Tuning a minibinder against a cyanobacterial low-complexity protein

The target is a low-complexity protein from Cyanobacteriota: MNAQEFLRHYAAGERDFQSLILEYADLSGVELQFLNIRGAKFRYVNLSSINLRSCNLIGSEFCYCNLSNGNIESCNLECTRFFDCDLGGINTRICDMTSTRFIRVNLRDAKLSGSGEEPCEFWDVIRPDGEFIPGFTYVIYPAPSPDKVNGEDIPF

The starting minibinder is: MENNKEIIEEIIDGIKYLIKMFKRLMKRIEESKSGITEEDKEYAEEIIDEIIKLLKELIEYAQ

All structures and binding outcomes here are computer predictions, not measurements.

The first candidate, E6H + E46A, has a strongly negative predicted effect. In the starting binder, E6 on helix 1 hydrogen-bonds to the backbone of target R15 and D16, while E46 on helix 2 forms a salt bridge with target R93. With both carboxylates gone, the model cannot place the binder reliably, and either loss could be responsible.

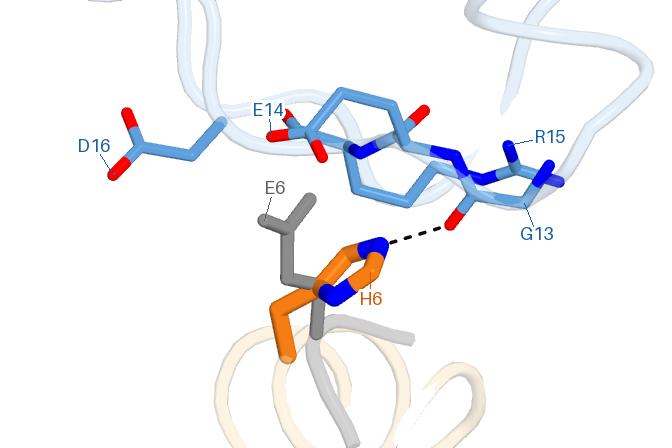
E6→H beside target G13, E14, R15 and D16, with the old side chain gray, the new one orange and target residues blue. Here and below, any dashes link polar atoms that lie close in one sampled model; the description keeps to bonds found in a majority of the models.

S34G + E50G is expected to hurt badly. The binder's loop residue S34 has no lasting target contact, but E50 on helix 2 pairs with target R53, despite lying near the like-charged E73. No dependable complex emerges. Glycine removes that salt bridge and may also loosen the helix.

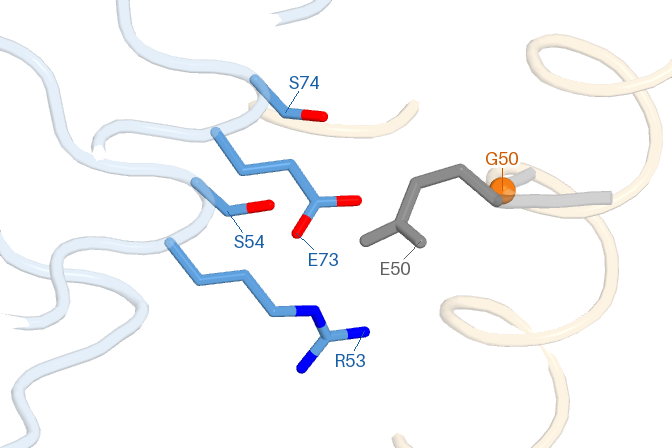
E50→G overlaid on the earlier design's pose, near target R53, S54, E73 and S74.

With Y43→E, predicted binding is greatly improved. This helix 2 tyrosine rests against target I94, whereas the glutamate only grazes target S115. Binder E46 now packs against I94, and binder E10 loses touch with target N36. Perhaps shedding the bulky ring lets the helix settle better, though the contacts hardly explain so large a gain. This becomes the parent sequence.

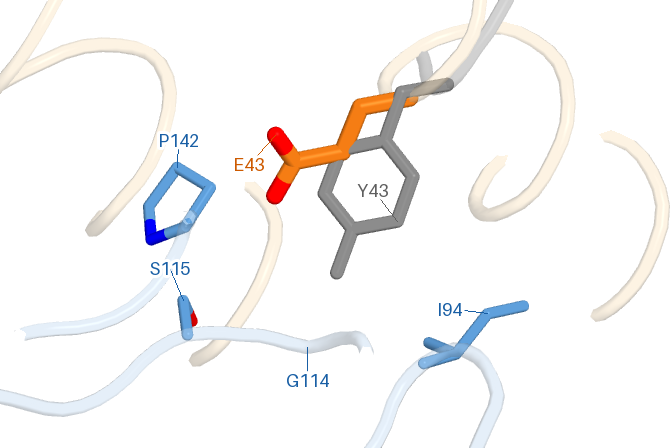
Y43→E with target I94, G114, S115 and P142.

G14A + E46Y is expected to be a weaker binder. On helix 1, the alanine reaches target F34, where glycine only brushed target S54. On helix 2, the tyrosine hydrogen-bonds to target E73 and lies against R93 and I94, while binder E43 and I47 also meet I94. The added packing may not repay the lost salt bridge to R93, but the swaps cannot be judged separately.

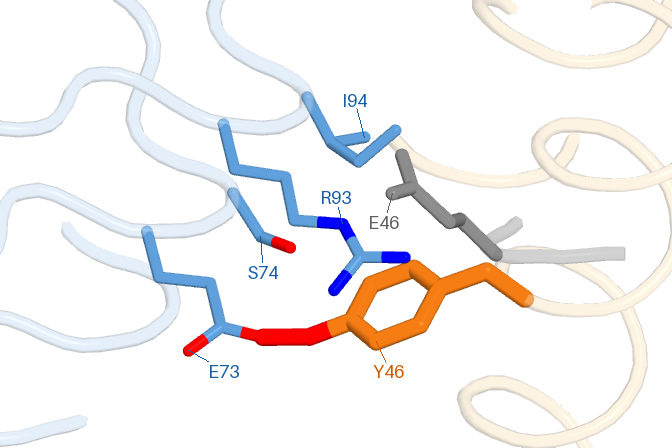
E46→Y among target E73, S74, R93 and I94.

L18→D is predicted to be highly damaging. The helix 1 leucine makes only glancing contact with target S74 and I94, yet its replacement leaves no credible binding arrangement. It may help hold the binder's helices together, a job poorly suited to a short, charged side chain.

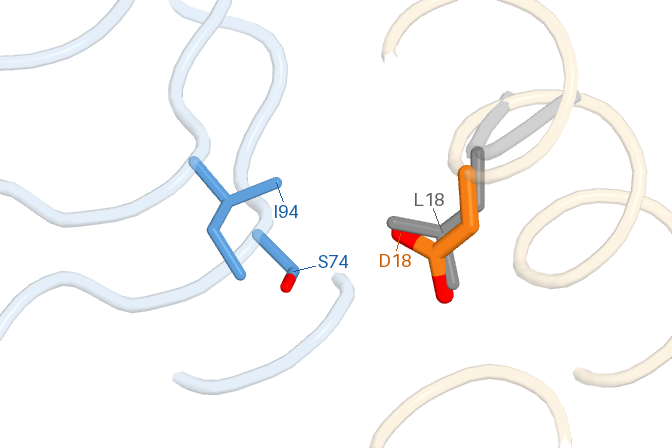
L18→D next to target S74 and I94.

Predicted binding is sharply reduced for E6I + E50D, and the model finds no convincing complex. Isoleucine cannot make binder E6's side-chain hydrogen bonds to the backbone of target R15 and D16. Aspartate keeps the charge at position 50 but may fall short of target R53.

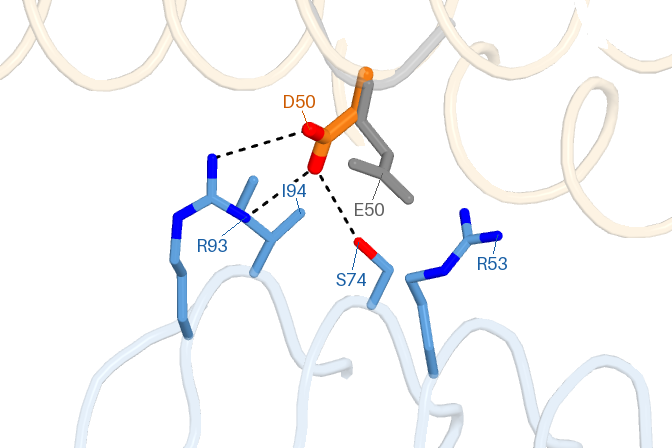
E50→D with target R53, S74, R93 and I94.

The predicted effect of I7→H is negative. The helix 1 isoleucine packs against target R15, while histidine leans on target F34 instead. Neighbouring binder E6 loses both backbone hydrogen bonds, suggesting that isoleucine helps seat this end of the helix.

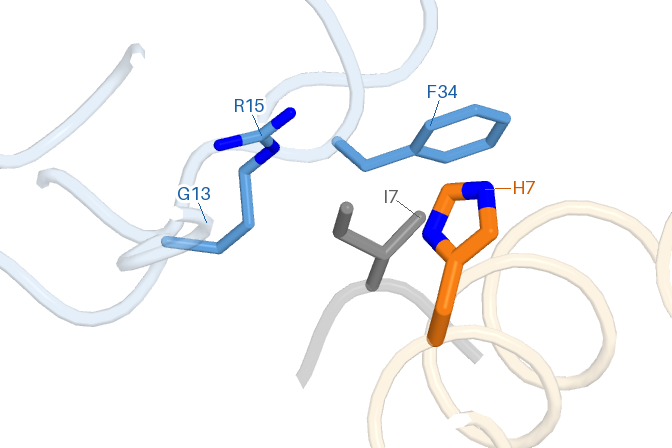
I7→H near target G13, R15 and F34.

R28→E is expected to hurt severely. Late in helix 1, the arginine lies against target P142, and with glutamate the binder's placement becomes uncertain. That contact alone explains little, but a negative charge may be unwelcome near the acidic patch of target D96 and E117.

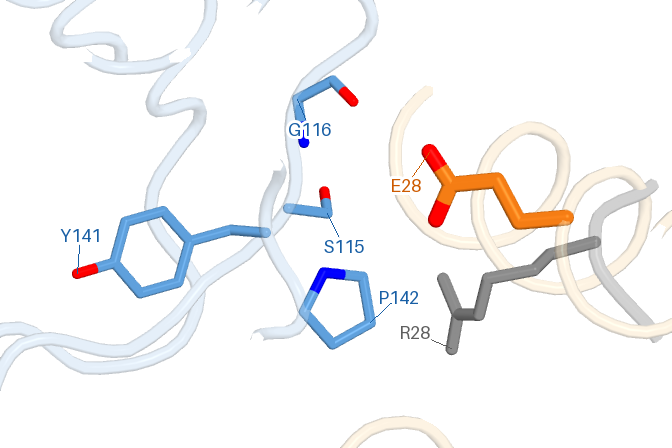
R28→E beside target S115, G116, Y141 and P142.

E10M + E57D is predicted to be advantageous. On helix 1, E10 packs against target R15 and F34, while methionine stretches across F34, L35 and N36. On helix 2, aspartate keeps the salt bridge to target R53 and adds contact with F34. Better coverage around that hydrophobic ring is a plausible reason, and both swaps enter the parent sequence.

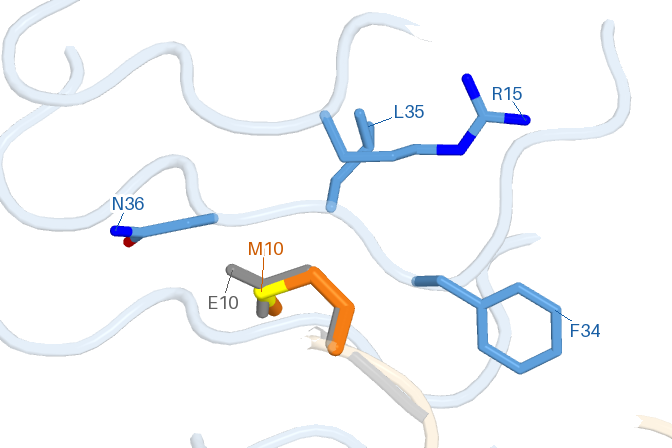
E10→M with target R15, F34, L35 and N36.

M21L + K27R, both on helix 1, leaves predicted binding essentially unchanged. Leucine moves position 21's packing from target D96 to I94, and arginine forms a salt bridge with target E117 where lysine had no regular partner. Binder E50 also meets target S74. The new charge pair may be too exposed to add much, and neither swap is kept.

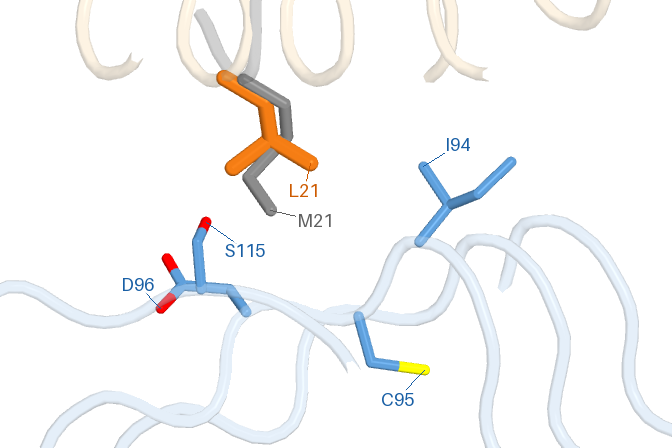
M21→L near target I94, C95, D96 and S115.

L18→Y is expected to give a much weaker binder. Unlike the barely engaged leucine, tyrosine hydrogen-bonds to target S54 and S74 and packs against S74 and I94. Binder M21, E43 and I47 also reach I94. However, binder E6 loses its backbone hydrogen bonds and I7 leaves target R15, so the ring may lever helix 1 out of position. Together with the aspartate result, this suggests that both size and hydrophobicity matter here.

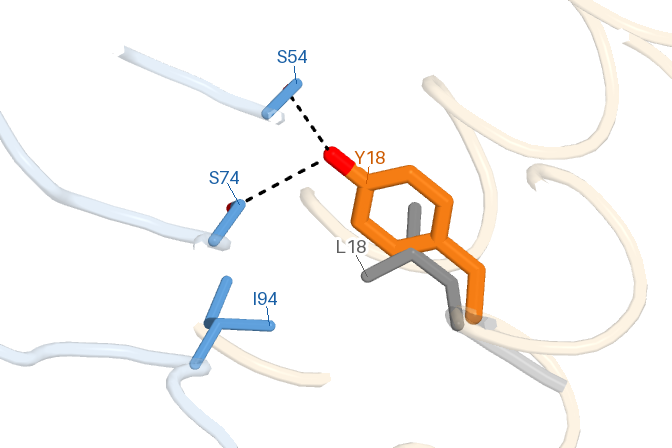
L18→Y with target S54, S74 and I94.

N3K + M21L is predicted to be tolerated, with no clear gain. At the start of helix 1, lysine loosens the contact asparagine makes with target G13. L21 again trades target D96 for I94, and binder E50 again touches target S74. The parent sequence stays as it is.

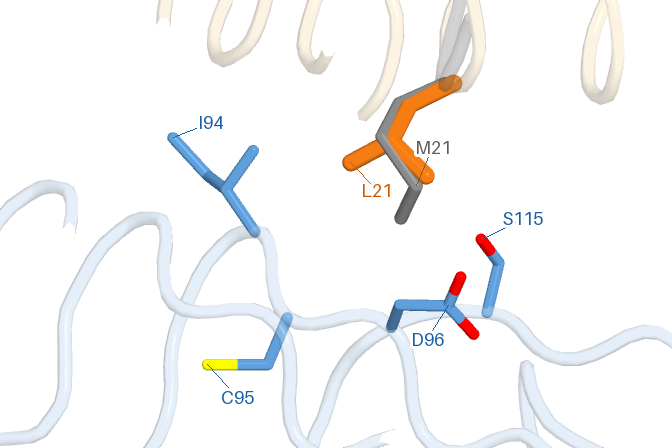
M21→L alongside target I94, C95, D96 and S115.

For I7F + R24F, the predicted effect is strongly negative, with no trustworthy complex. On helix 1, R24 forms salt bridges with target D96 and E117 and hydrogen-bonds to the side chain and backbone of target S115. Phenylalanine can do none of this. The other ring may also crowd the spot where binder I7 meets target R15 and F34.

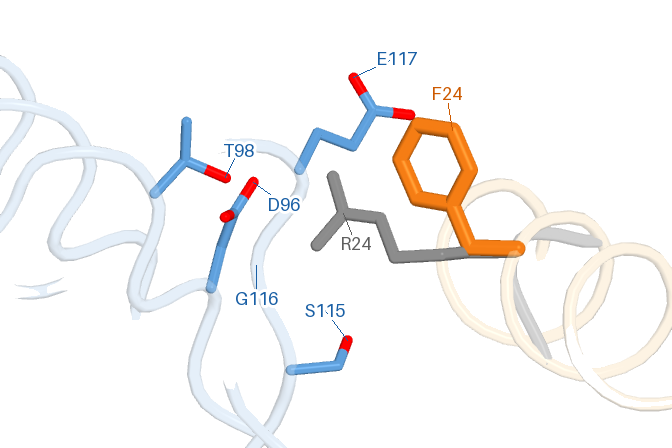
R24→F overlaid on the earlier design's pose, near target D96, T98, S115, G116 and E117.

R28H + L54W is predicted to be very damaging. Binder R28 normally rests on target P142, and binder L54, on helix 2, on target F34. The model no longer docks the pair with any certainty. Histidine gives up reach and most of the charge, while tryptophan may be too large for leucine's place.

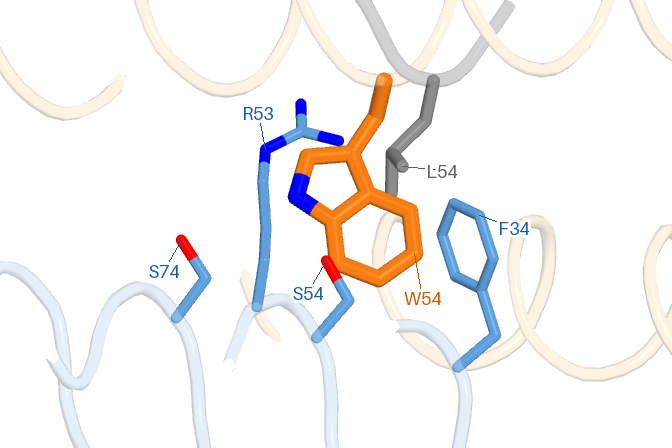
L54→W with target F34, R53, S54 and S74.

Predicted binding is about unchanged by Y17→D. This helix 1 tyrosine packs against target S74, C75, N76 and D96 and hydrogen-bonds to the backbone of C75, I94 and D96. Aspartate makes just a hydrogen bond to N76, and binder K20 loses its salt bridge to D96. Binder M21 shifts from D96 onto target I94, C95 and G114, which may compensate. The tyrosine looks less essential than its contacts imply, though it stays in the parent sequence.

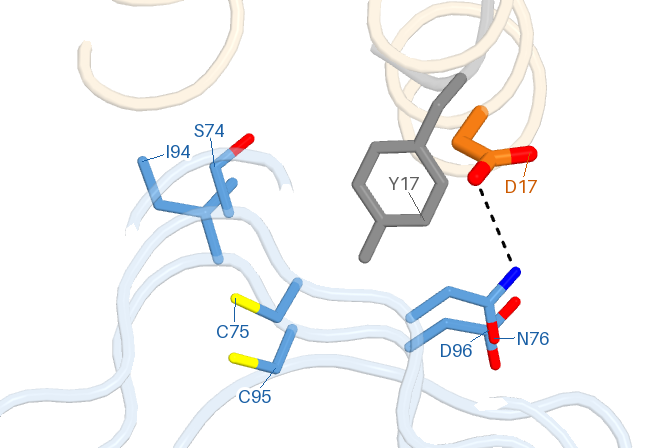
Y17→D among target S74, C75, N76, I94, C95 and D96.

K20→R is expected to hurt. The helix 1 lysine pairs with target D96, but arginine loses that bridge and merely skims target N76. The charge is the same, so its bulkier tip probably fits this spot less well.

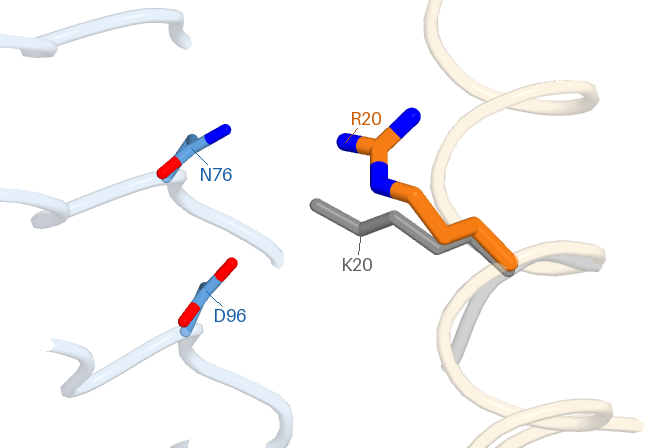
K20→R beside target N76 and D96.

Predicted binding is greatly reduced with R24K + D57F, and no well-defined complex results. Lysine keeps the charge but probably cannot match arginine's simultaneous bonds to target D96, S115 and E117. Phenylalanine at binder position 57 removes a salt bridge to target R53. Either change could account for the drop.

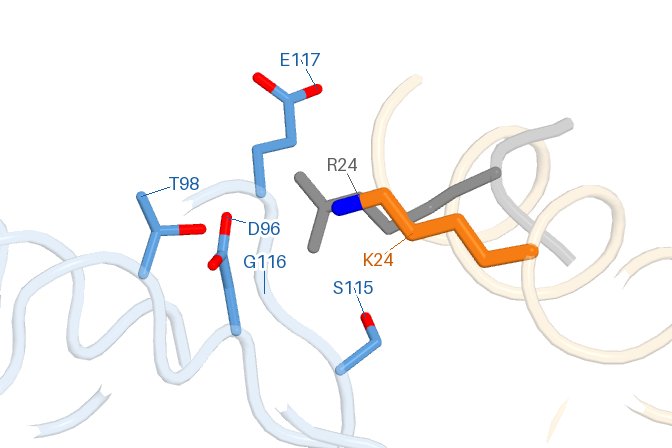
R24→K with target D96, T98, S115, G116 and E117.

Y17F + M21L is expected to be a stronger binder. Phenylalanine keeps the ring against target S74, C75, N76 and D96 while giving up the backbone hydrogen bonds. L21 now touches both target I94 and D96, and binder E50 gains target S74. M21→L brought no gain in its earlier pairings, so dropping the hydroxyl may matter, or the two swaps may cooperate. Both are kept.

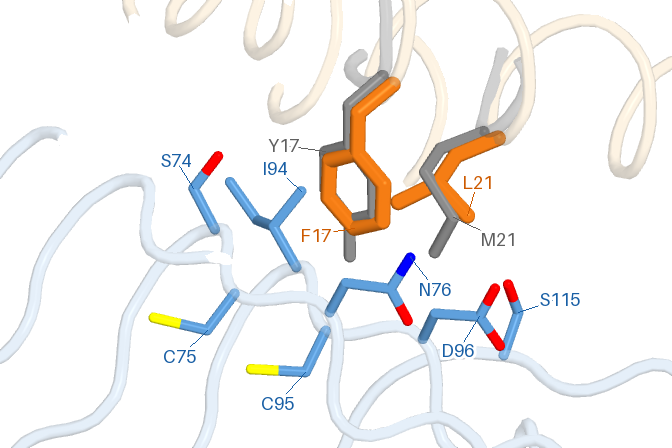
Y17→F and M21→L with target S74, C75, N76, I94, C95, D96 and S115.

That candidate is the best overall. It carries E10M + Y17F + M21L + Y43E + E57D, and its predicted binding is greatly improved over the start, with a confidently modelled interface.

Its sequence is: MENNKEIIEMIIDGIKFLIKLFKRLMKRIEESKSGITEEDKEEAEEIIDEIIKLLKDLIEYAQ

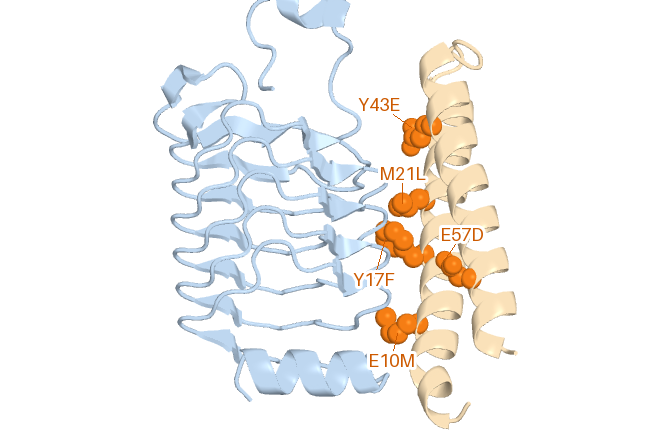
The whole final complex, with the target pale blue, the binder pale orange and side chains that differ from the start as orange spheres.

For this target, the predictions favor hydrophobic side chains of moderate size around target F34, supplied by binder I7, M10, I11 and L54. They also favor F17 with L21 over the target surface from S74 to N76 and I94 to D96, with leucine retained at 18. Facing the acidic patch of target D96 and E117, they prefer lysine at binder position 20 and arginine at 24, with another arginine at 28 against target P142.

Acidic side chains suit the rest of the binder: E6 for the backbone of target R15 and D16, E50 and D57 for target R53, E46 beside target I94, and glutamate in place of tyrosine at 43. The support for positions 6, 24, 46, 50, 54 and 57 is less direct, since they only changed in pairs.

The predictions argue against rings at binder positions 7 and 18, negative charge at 18 or 28, and assuming that lysine and arginine are interchangeable. New contacts are also a poor bargain in these models when the start of helix 1 loses its hold on the target backbone.